# Designing a minibinder for an ArsR family regulator

The target is an ArsR family DNA-binding transcriptional regulator from Actinomycetota.

Target sequence: MSQVDDVLAALADPMRRRVLDLVAAKGPVSASTLAGELPVSRQAIVKHLVVLEKAELVASVRAGRENNFSVRSGALDATATWMSSLASQWDQRLAAIKKLAES

Starting binder: SRFAREARRAMERILRRYGGSREMRRVMRALYEMTVIRKLLADLDDDDDDDDDDDDENARIVRALASLFEIPAFIFSFRARNA

Computed backbone of the complex, before any changes:
């Protein structure tokens, strides 16, 4: 699966989007700290963070017996660029269609 | 058509929620147009008549479109908030 596909799948879940926002606001941050902020179990938070890490949206660093998580921007930026490229291709197709209709 | 109006309303609702930047609005507009045109083309190729459950199918499609718009809206908004 492509990096873009992994990012889109990871962000399809509204709770994972909330988790990512909190990691951005509080990072580096542990699953225990995040569980205090969200209406889900620590175990669910760990599962969400694993999915986000596999999509390269967060990175972990061990801090004692816990991992702390911080946001990684590269995969997200690549996905946004991909979406902007699709919009540009669409604009070009519409412009070409309008030009043909004018001839 | 009713599908196009409902899809546009779903898109506009999400843009109000996230405070649409110029780039986000451009991406969302392109997604909307691609989706509406693909639906219209599918309806033309499929000679099947609309039946009584068409409103329910449109409602499911509109909810799916709202979810589809949520991801791009989140991505661009997140980048703006954390730039």
């Amino acid at each position: 699966m492509s990096q873009v596909d992994d990012v889109l799948a990871a962000l399809a879940d509204p709770m994972r989007r909330r988790v990512l926002d909190l990691v951005a606001a509080k990072g580096p941050v542990s699953a225990s700290t995040l569980a205090g902020e969200l209406p889900v179990s620590r175990q669910a938070i760990v599962k969400h963070l694993v999915v986000l890490e596999k999509a390269e949206l967060v990175a972990s660093v061990r801090a004692g017996r816990e991992n702390n998580f911080s946001v990684r921007s590269g995969a997200l930026d690549a996905t946004a660029t991909w979406m902007s490229s699709l919009a540009s291709q669409w604009d070009q197709r519409l412009a070409a269609i309008k030009k043909l209709a004018e001839s | 058509s009713r599908f196009a109006r409902e899809a546009r309303r779903a898109m506009e609702r999400i843009l109000r929620r996230y405070g649409g930047s110029r780039e986000m609005r451009r991406v969302m507009r392109a997604l909307y147009e691609m989706t509406v045109i693909r639906k219209l083309l599918a309806d033309l190729d499929d000679d099947d008549d609309d039946d009584d459950d068409d409103d329910d199918e449109n409602a499911r499609i509109v909810r799916a479109l709202a979810s589809l718009f949520e991801i791009p809206a989140f991505i661009f908004s997140f980048r703006a908030r954390n730039a």

Every structure and outcome here is a computer prediction, with nothing measured in a lab.

1. What does R26→H + I37→F do to the starting binder? It comes out ahead in the prediction and becomes the working design. On binder helix 2, H26 gives up arginine's contacts with target S88 and trades a salt bridge to target D91 for a hydrogen bond. F37, like isoleucine, rests against target W90. An aromatic neighbor may suit that tryptophan, but either edit could account for the gain.

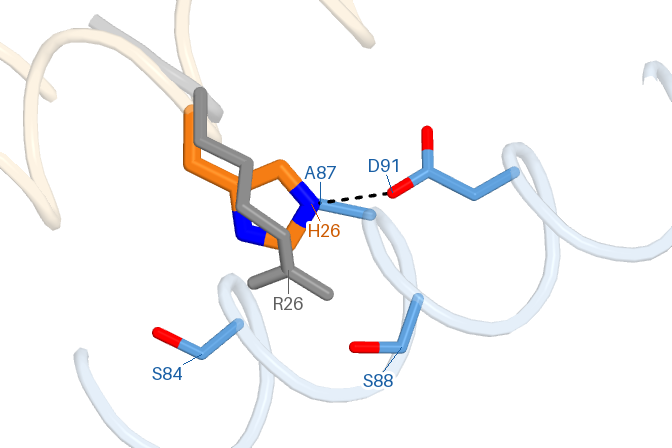
R26→H, with the old side chain gray, the new one orange, and target S84, A87, S88 and D91 blue. The close-ups each come from a single predicted structure, whose polar contacts are dashed; some don't hold up in repeat predictions, and the text doesn't count them.

2. How does A30→F + R81→E fare? It scores far below the working design. F30 keeps alanine's contacts with target A87 and W90 and reaches L86, but binder E33 loses its hold on W90, suggesting crowding. On binder helix 3, reversing the charge at 81 removes a salt bridge to target D21.

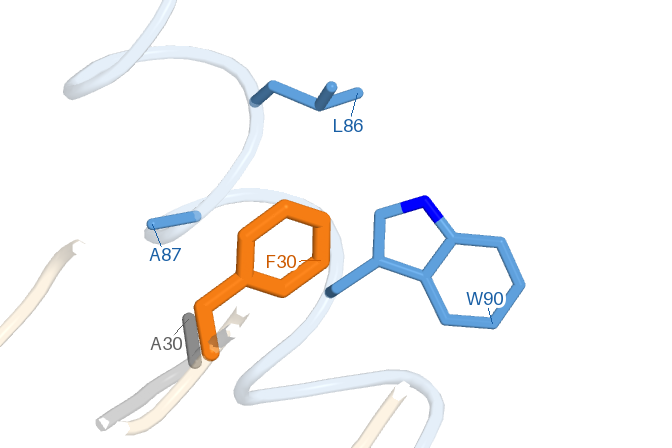
A30→F beside target L86, A87 and W90.

3. What follows from E33→D + F74→Y? The variant comes out behind. The shorter D33 loses glutamate's hydrogen bond and packing with target W90, yet stays near the like charge of target D91. Y74 keeps phenylalanine's contacts and adds hydrogen bonds to target D21 and the R17 backbone, so extra hydrogen bonds do not guarantee a gain.

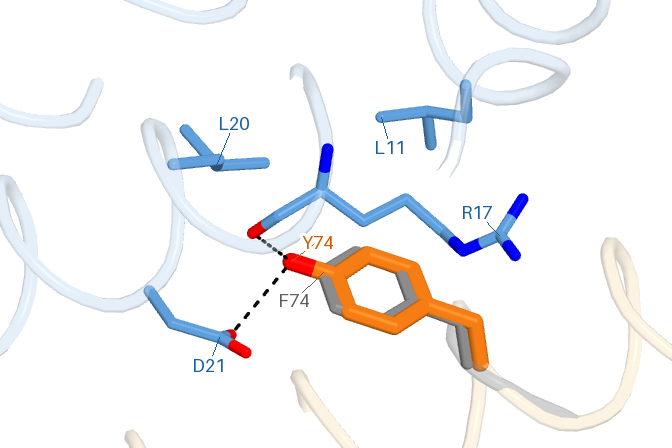
F74→Y among target L11, R17, L20 and D21.

4. Where does H26→Q + R79→L land? Far behind the working design. Q26 reaches target L94 but loses the hydrogen bond to D91. L79 still touches target L76, but gives up arginine's contact with A80 and its salt bridge to D77. The loss of polar links on both helices is a plausible cause.

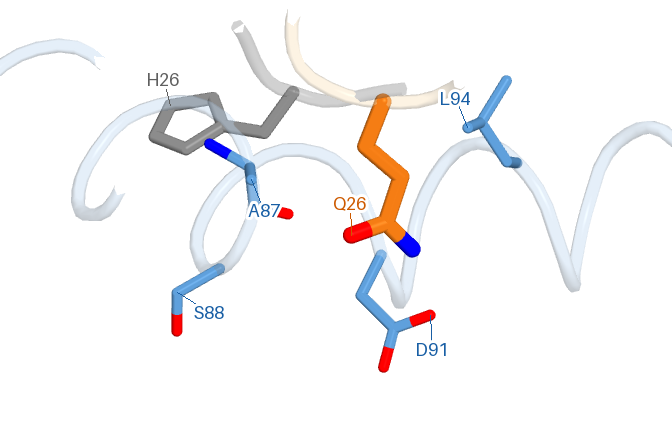
H26→Q near target A87, S88, D91 and L94, with the old binder laid onto the new pose.

5. What happens with A30→K + E70→Y? It scores far below the working design. K30 gains a salt bridge to target D91, while Y70 only grazes target R17, where glutamate formed one. Binder I75 also loses target M83. The new charge pair apparently cannot make up for these disruptions.

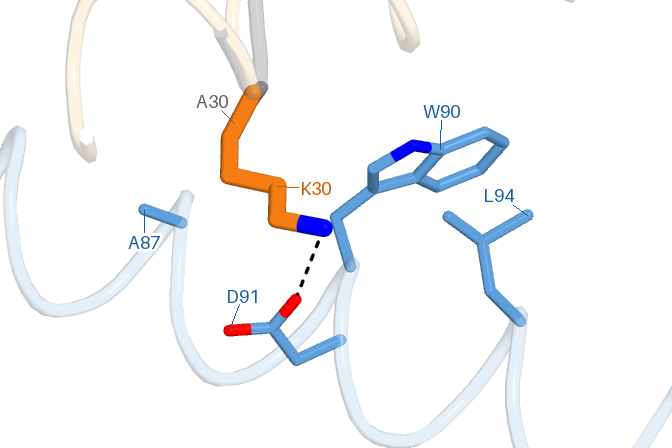
A30→K beside target A87, W90, D91 and L94.

6. How does V27→A + E70→D compare? It falls far behind, and the binder cannot be placed reliably. Previously, V27 lay against target M83 and E70 paired with target R17. Both edits shorten a side chain, which may put those partners out of reach.

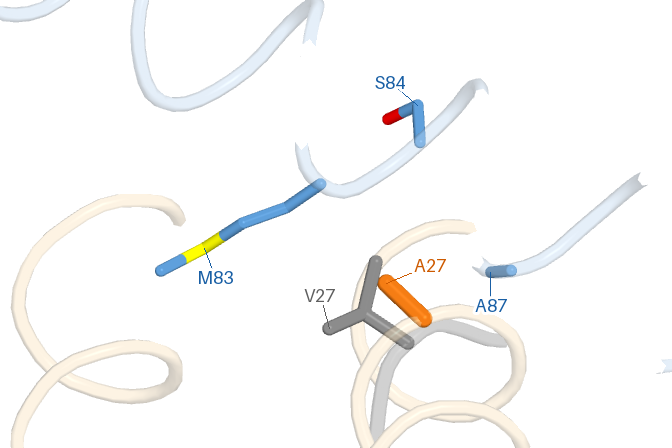
V27→A near target M83, S84 and A87.

7. What is the effect of A30→M + F76→R? The variant scores far below the working design, with no dependable bound arrangement. Methionine adds bulk where alanine met target A87 and W90, and arginine brings charge where phenylalanine covered target A80 and M83. Either could spoil the fit.

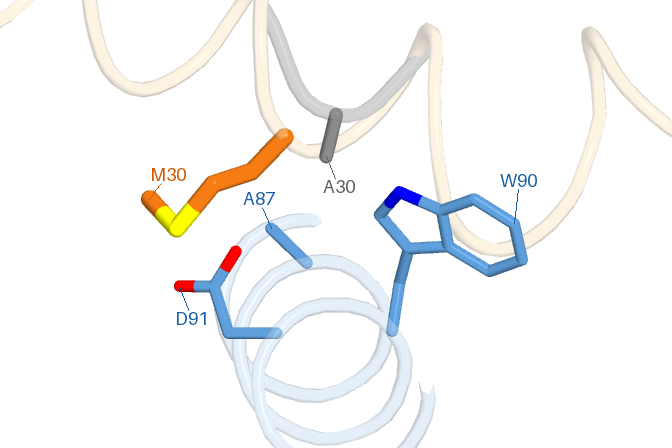
A30→M near target A87, W90 and D91, with the variant laid onto the earlier design's pose.

8. What about H26→T + I75→Y? It comes out far behind, and its position on the target is uncertain. I75 sat among target L11, L76, A80 and M83, a nonpolar site that may not admit a larger ring with a hydroxyl. Threonine may also miss histidine's hydrogen bond to target D91.

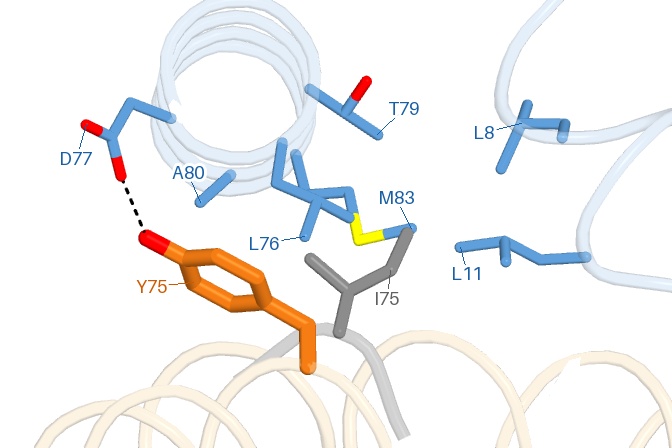
I75→Y amid target residues including L11, L76, A80 and M83.

9. How does A30→V + F78→Y score? Far below the working design. V30 keeps alanine's partners, while Y78 holds target L20, A24 and L76 but loses D21 and V71. The hydroxyl may suit this largely nonpolar patch poorly, and branched valine is less favorable in a helix than alanine.

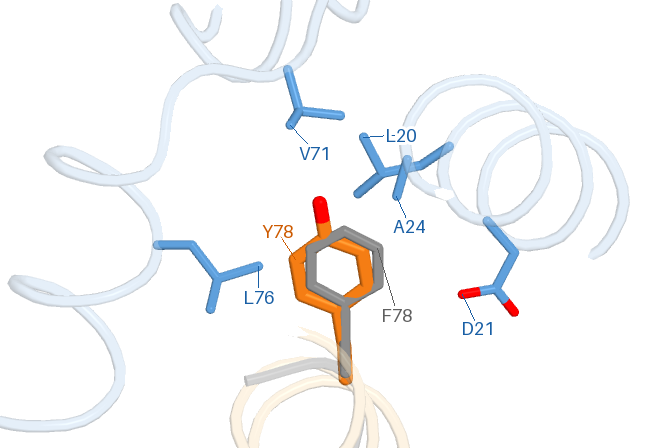
F78→Y among target L20, D21, A24, V71 and L76.

10. What comes of M34→D + R81→T? It ends up far behind, without a trustworthy placement. Aspartate puts a charge where methionine lay against target W90, and threonine cannot reproduce arginine's salt bridge to target D21. Both changes could contribute.

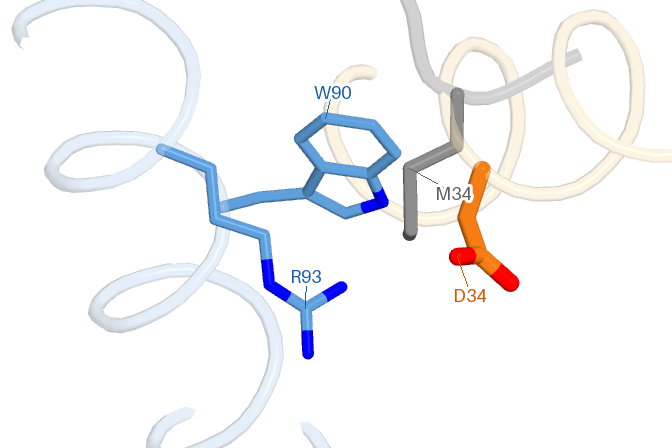
M34→D near target W90 and R93.

11. Where does P72→V + F74→W stand? It comes out far ahead in the prediction and becomes the working design. The partners stay the same: target M83 for V72, and target L11, R17, L20 and D21 for W74, so contacts alone do not explain the gain. Tryptophan may cover its patch more fully, and replacing proline may steady helix 3, but neither edit is tested alone.

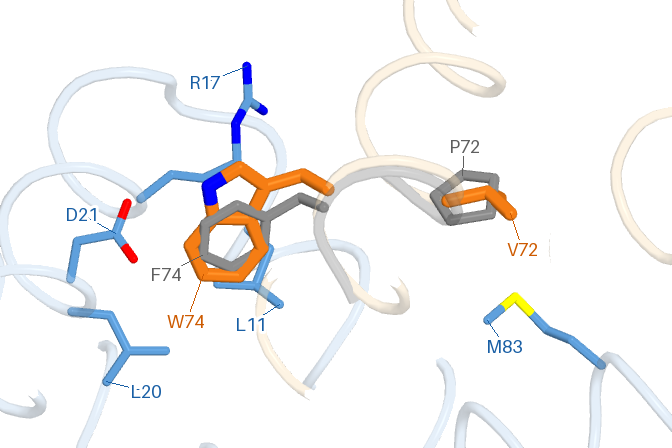
P72→V + F74→W with target L11, R17, L20, D21 and M83.

12. What does E33→Y + W74→Q do? It scores far below the new working design. Q74 hydrogen-bonds to target R17 but abandons L11, L20 and D21. Y33 leaves target W90 and merely brushes L94 and K98, while binder F37 also slips off W90. Thinner packing at both sites probably matters.

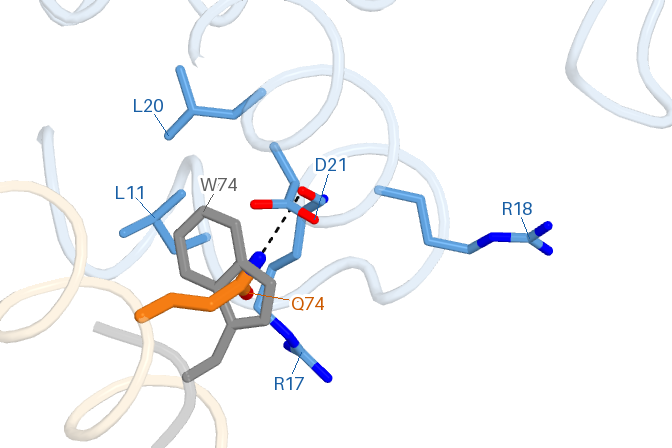
W74→Q near target L11, R17, R18, L20 and D21.

13. How does L65→V + I71→T fare? It comes out about level and is not kept. Position 65 has no lasting target contact with either side chain. T71 retains target L11 but loses A12, suggesting that the A12 contact is dispensable.

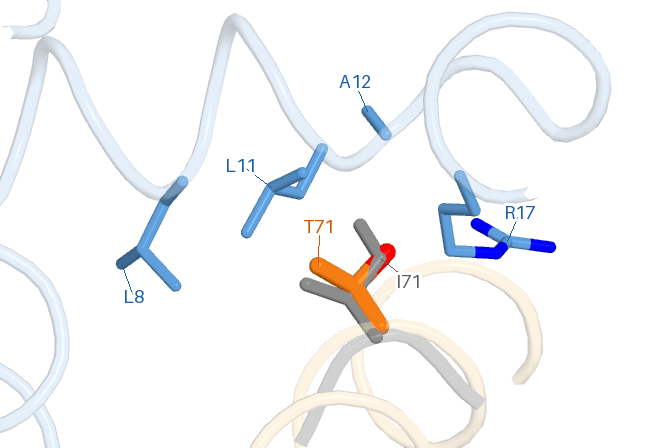
I71→T beside target L8, L11, A12 and R17.

14. What results from E33→W + W74→N? The variant lands far behind. W33 exchanges target W90 for L94, I97 and K98, and N74 keeps only target R17. Binder A30 and F37 also lose W90, and binder R79 loses its salt bridge to target D77. The new contacts seem a poor substitute.

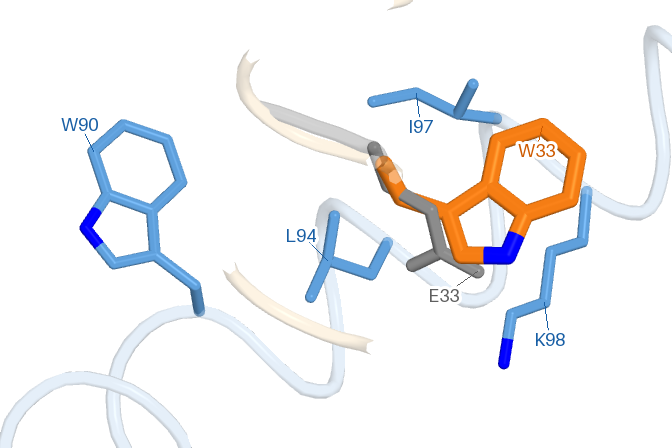
E33→W with target W90, L94, I97 and K98.

15. How does M28→L + D49→S compare? It scores about even, and the working design stays. Position 28 in helix 2 and position 49 in the loop make no sustained contact with the target before or after, which probably explains the tie.

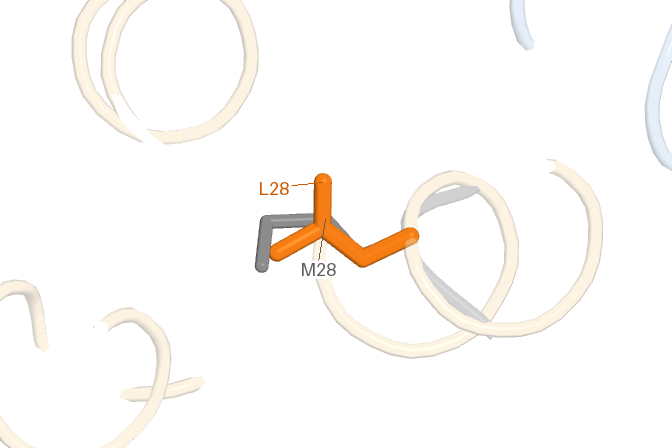
M28→L, with no target residue close enough to draw.

16. What happens with V27→Y + W74→D? It comes out far behind, with no reliable placement. Tyrosine may crowd valine's site against target M83 and S84. Aspartate removes the broad ring at 74 and could repel target D21.

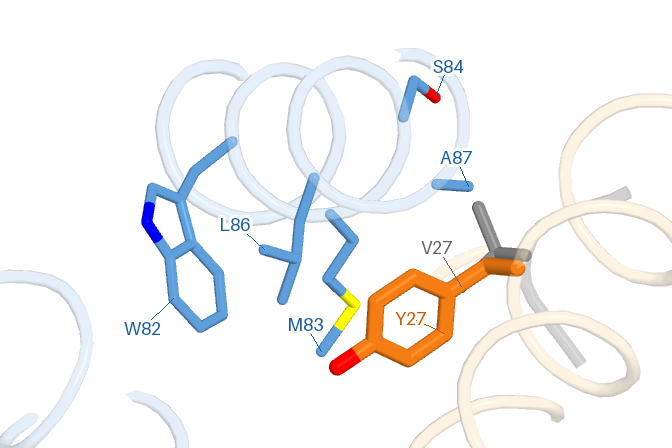
V27→Y near target W82, M83, S84, L86 and A87.

17. Where does E33→W + M34→R land? It scores below the working design. W33 touches target L94 instead of W90, which binder A30 also loses, although R34 keeps methionine's contact with it. The drop is smaller than in variant 14, which shares W33, hinting that losing W74 was costly there.

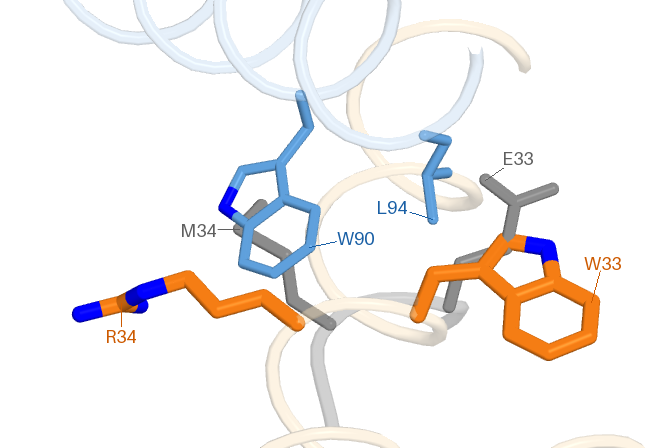
E33→W + M34→R beside target W90 and L94.

18. What is the effect of D43→N + D46→N? The prediction is essentially unchanged, and the edits are not kept. They remove negative charges from helix 2 and the loop, at positions that engage the target steadily in neither form.

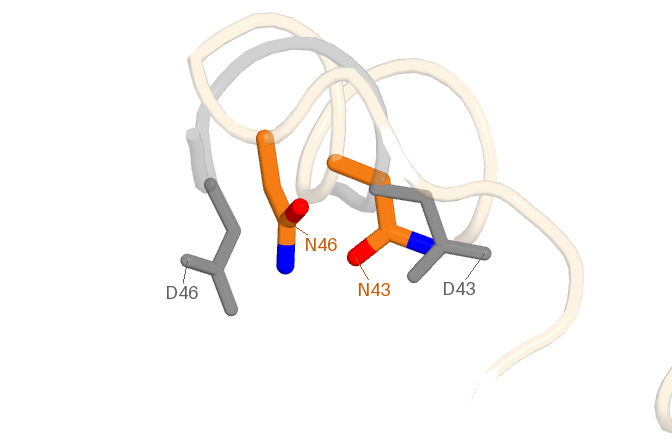
D43→N + D46→N, with no target residue near enough to show.

19. How does D53→G + E57→D score? About level with the working design, which is retained. Neither loop position 53 nor position 57 in helix 3 has a stable target contact before or after, so the interface presumably feels little change.

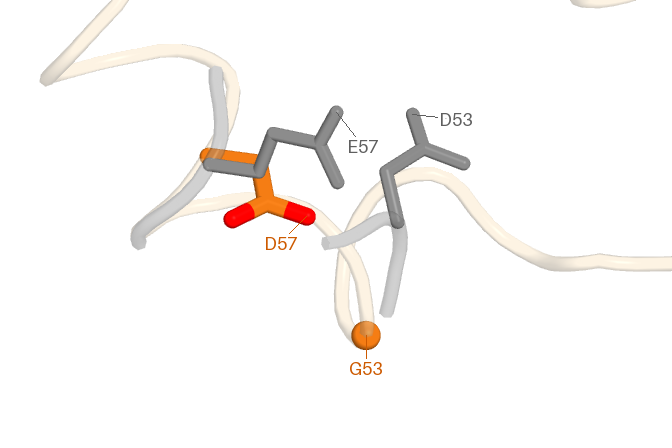
D53→G + E57→D, with no target residue within drawing range.

The best design is variant 11, which carries R26→H + I37→F + P72→V + F74→W and comes out far ahead of the start, with a confidently predicted interface.

Final binder: SRFAREARRAMERILRRYGGSREMRHVMRALYEMTVFRKLLADLDDDDDDDDDDDDENARIVRALASLFEIVAWIFSFRARNA

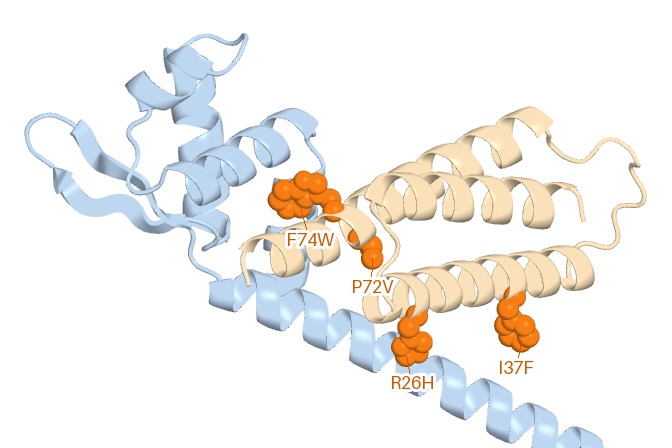
The final complex, with the target pale blue, the binder pale orange and side chains that differ from the start as orange spheres.

The predictions favor a binder that lays two helices on the target, with nonpolar contacts flanked by charge pairs. Because edits come in pairs, preferences at single positions are inferences. On helix 3, they favor a broad aromatic at 74, tryptophan being the best seen, over target L11, R17, L20 and D21. Hydrophobic V72, I75, F76 and F78 extend that coverage across target M83, A80 and L76. Binder E70, R79 and R81 supply opposite charges for target R17, D77 and D21, respectively.

On helix 2, the predictions favor surrounding target W90 with small A30, hydrogen-bonding E33, and nonpolar M34 and F37. Compact V27 meets target M83, and H26 hydrogen-bonds to target D91. They disfavor variants that enlarge position 30, move 33 off W90, put small polar residues at 74, add polar groups at 75, 76 or 78, or break the salt bridges. Threonine at 71 and the edits tried away from the interface make little predicted difference.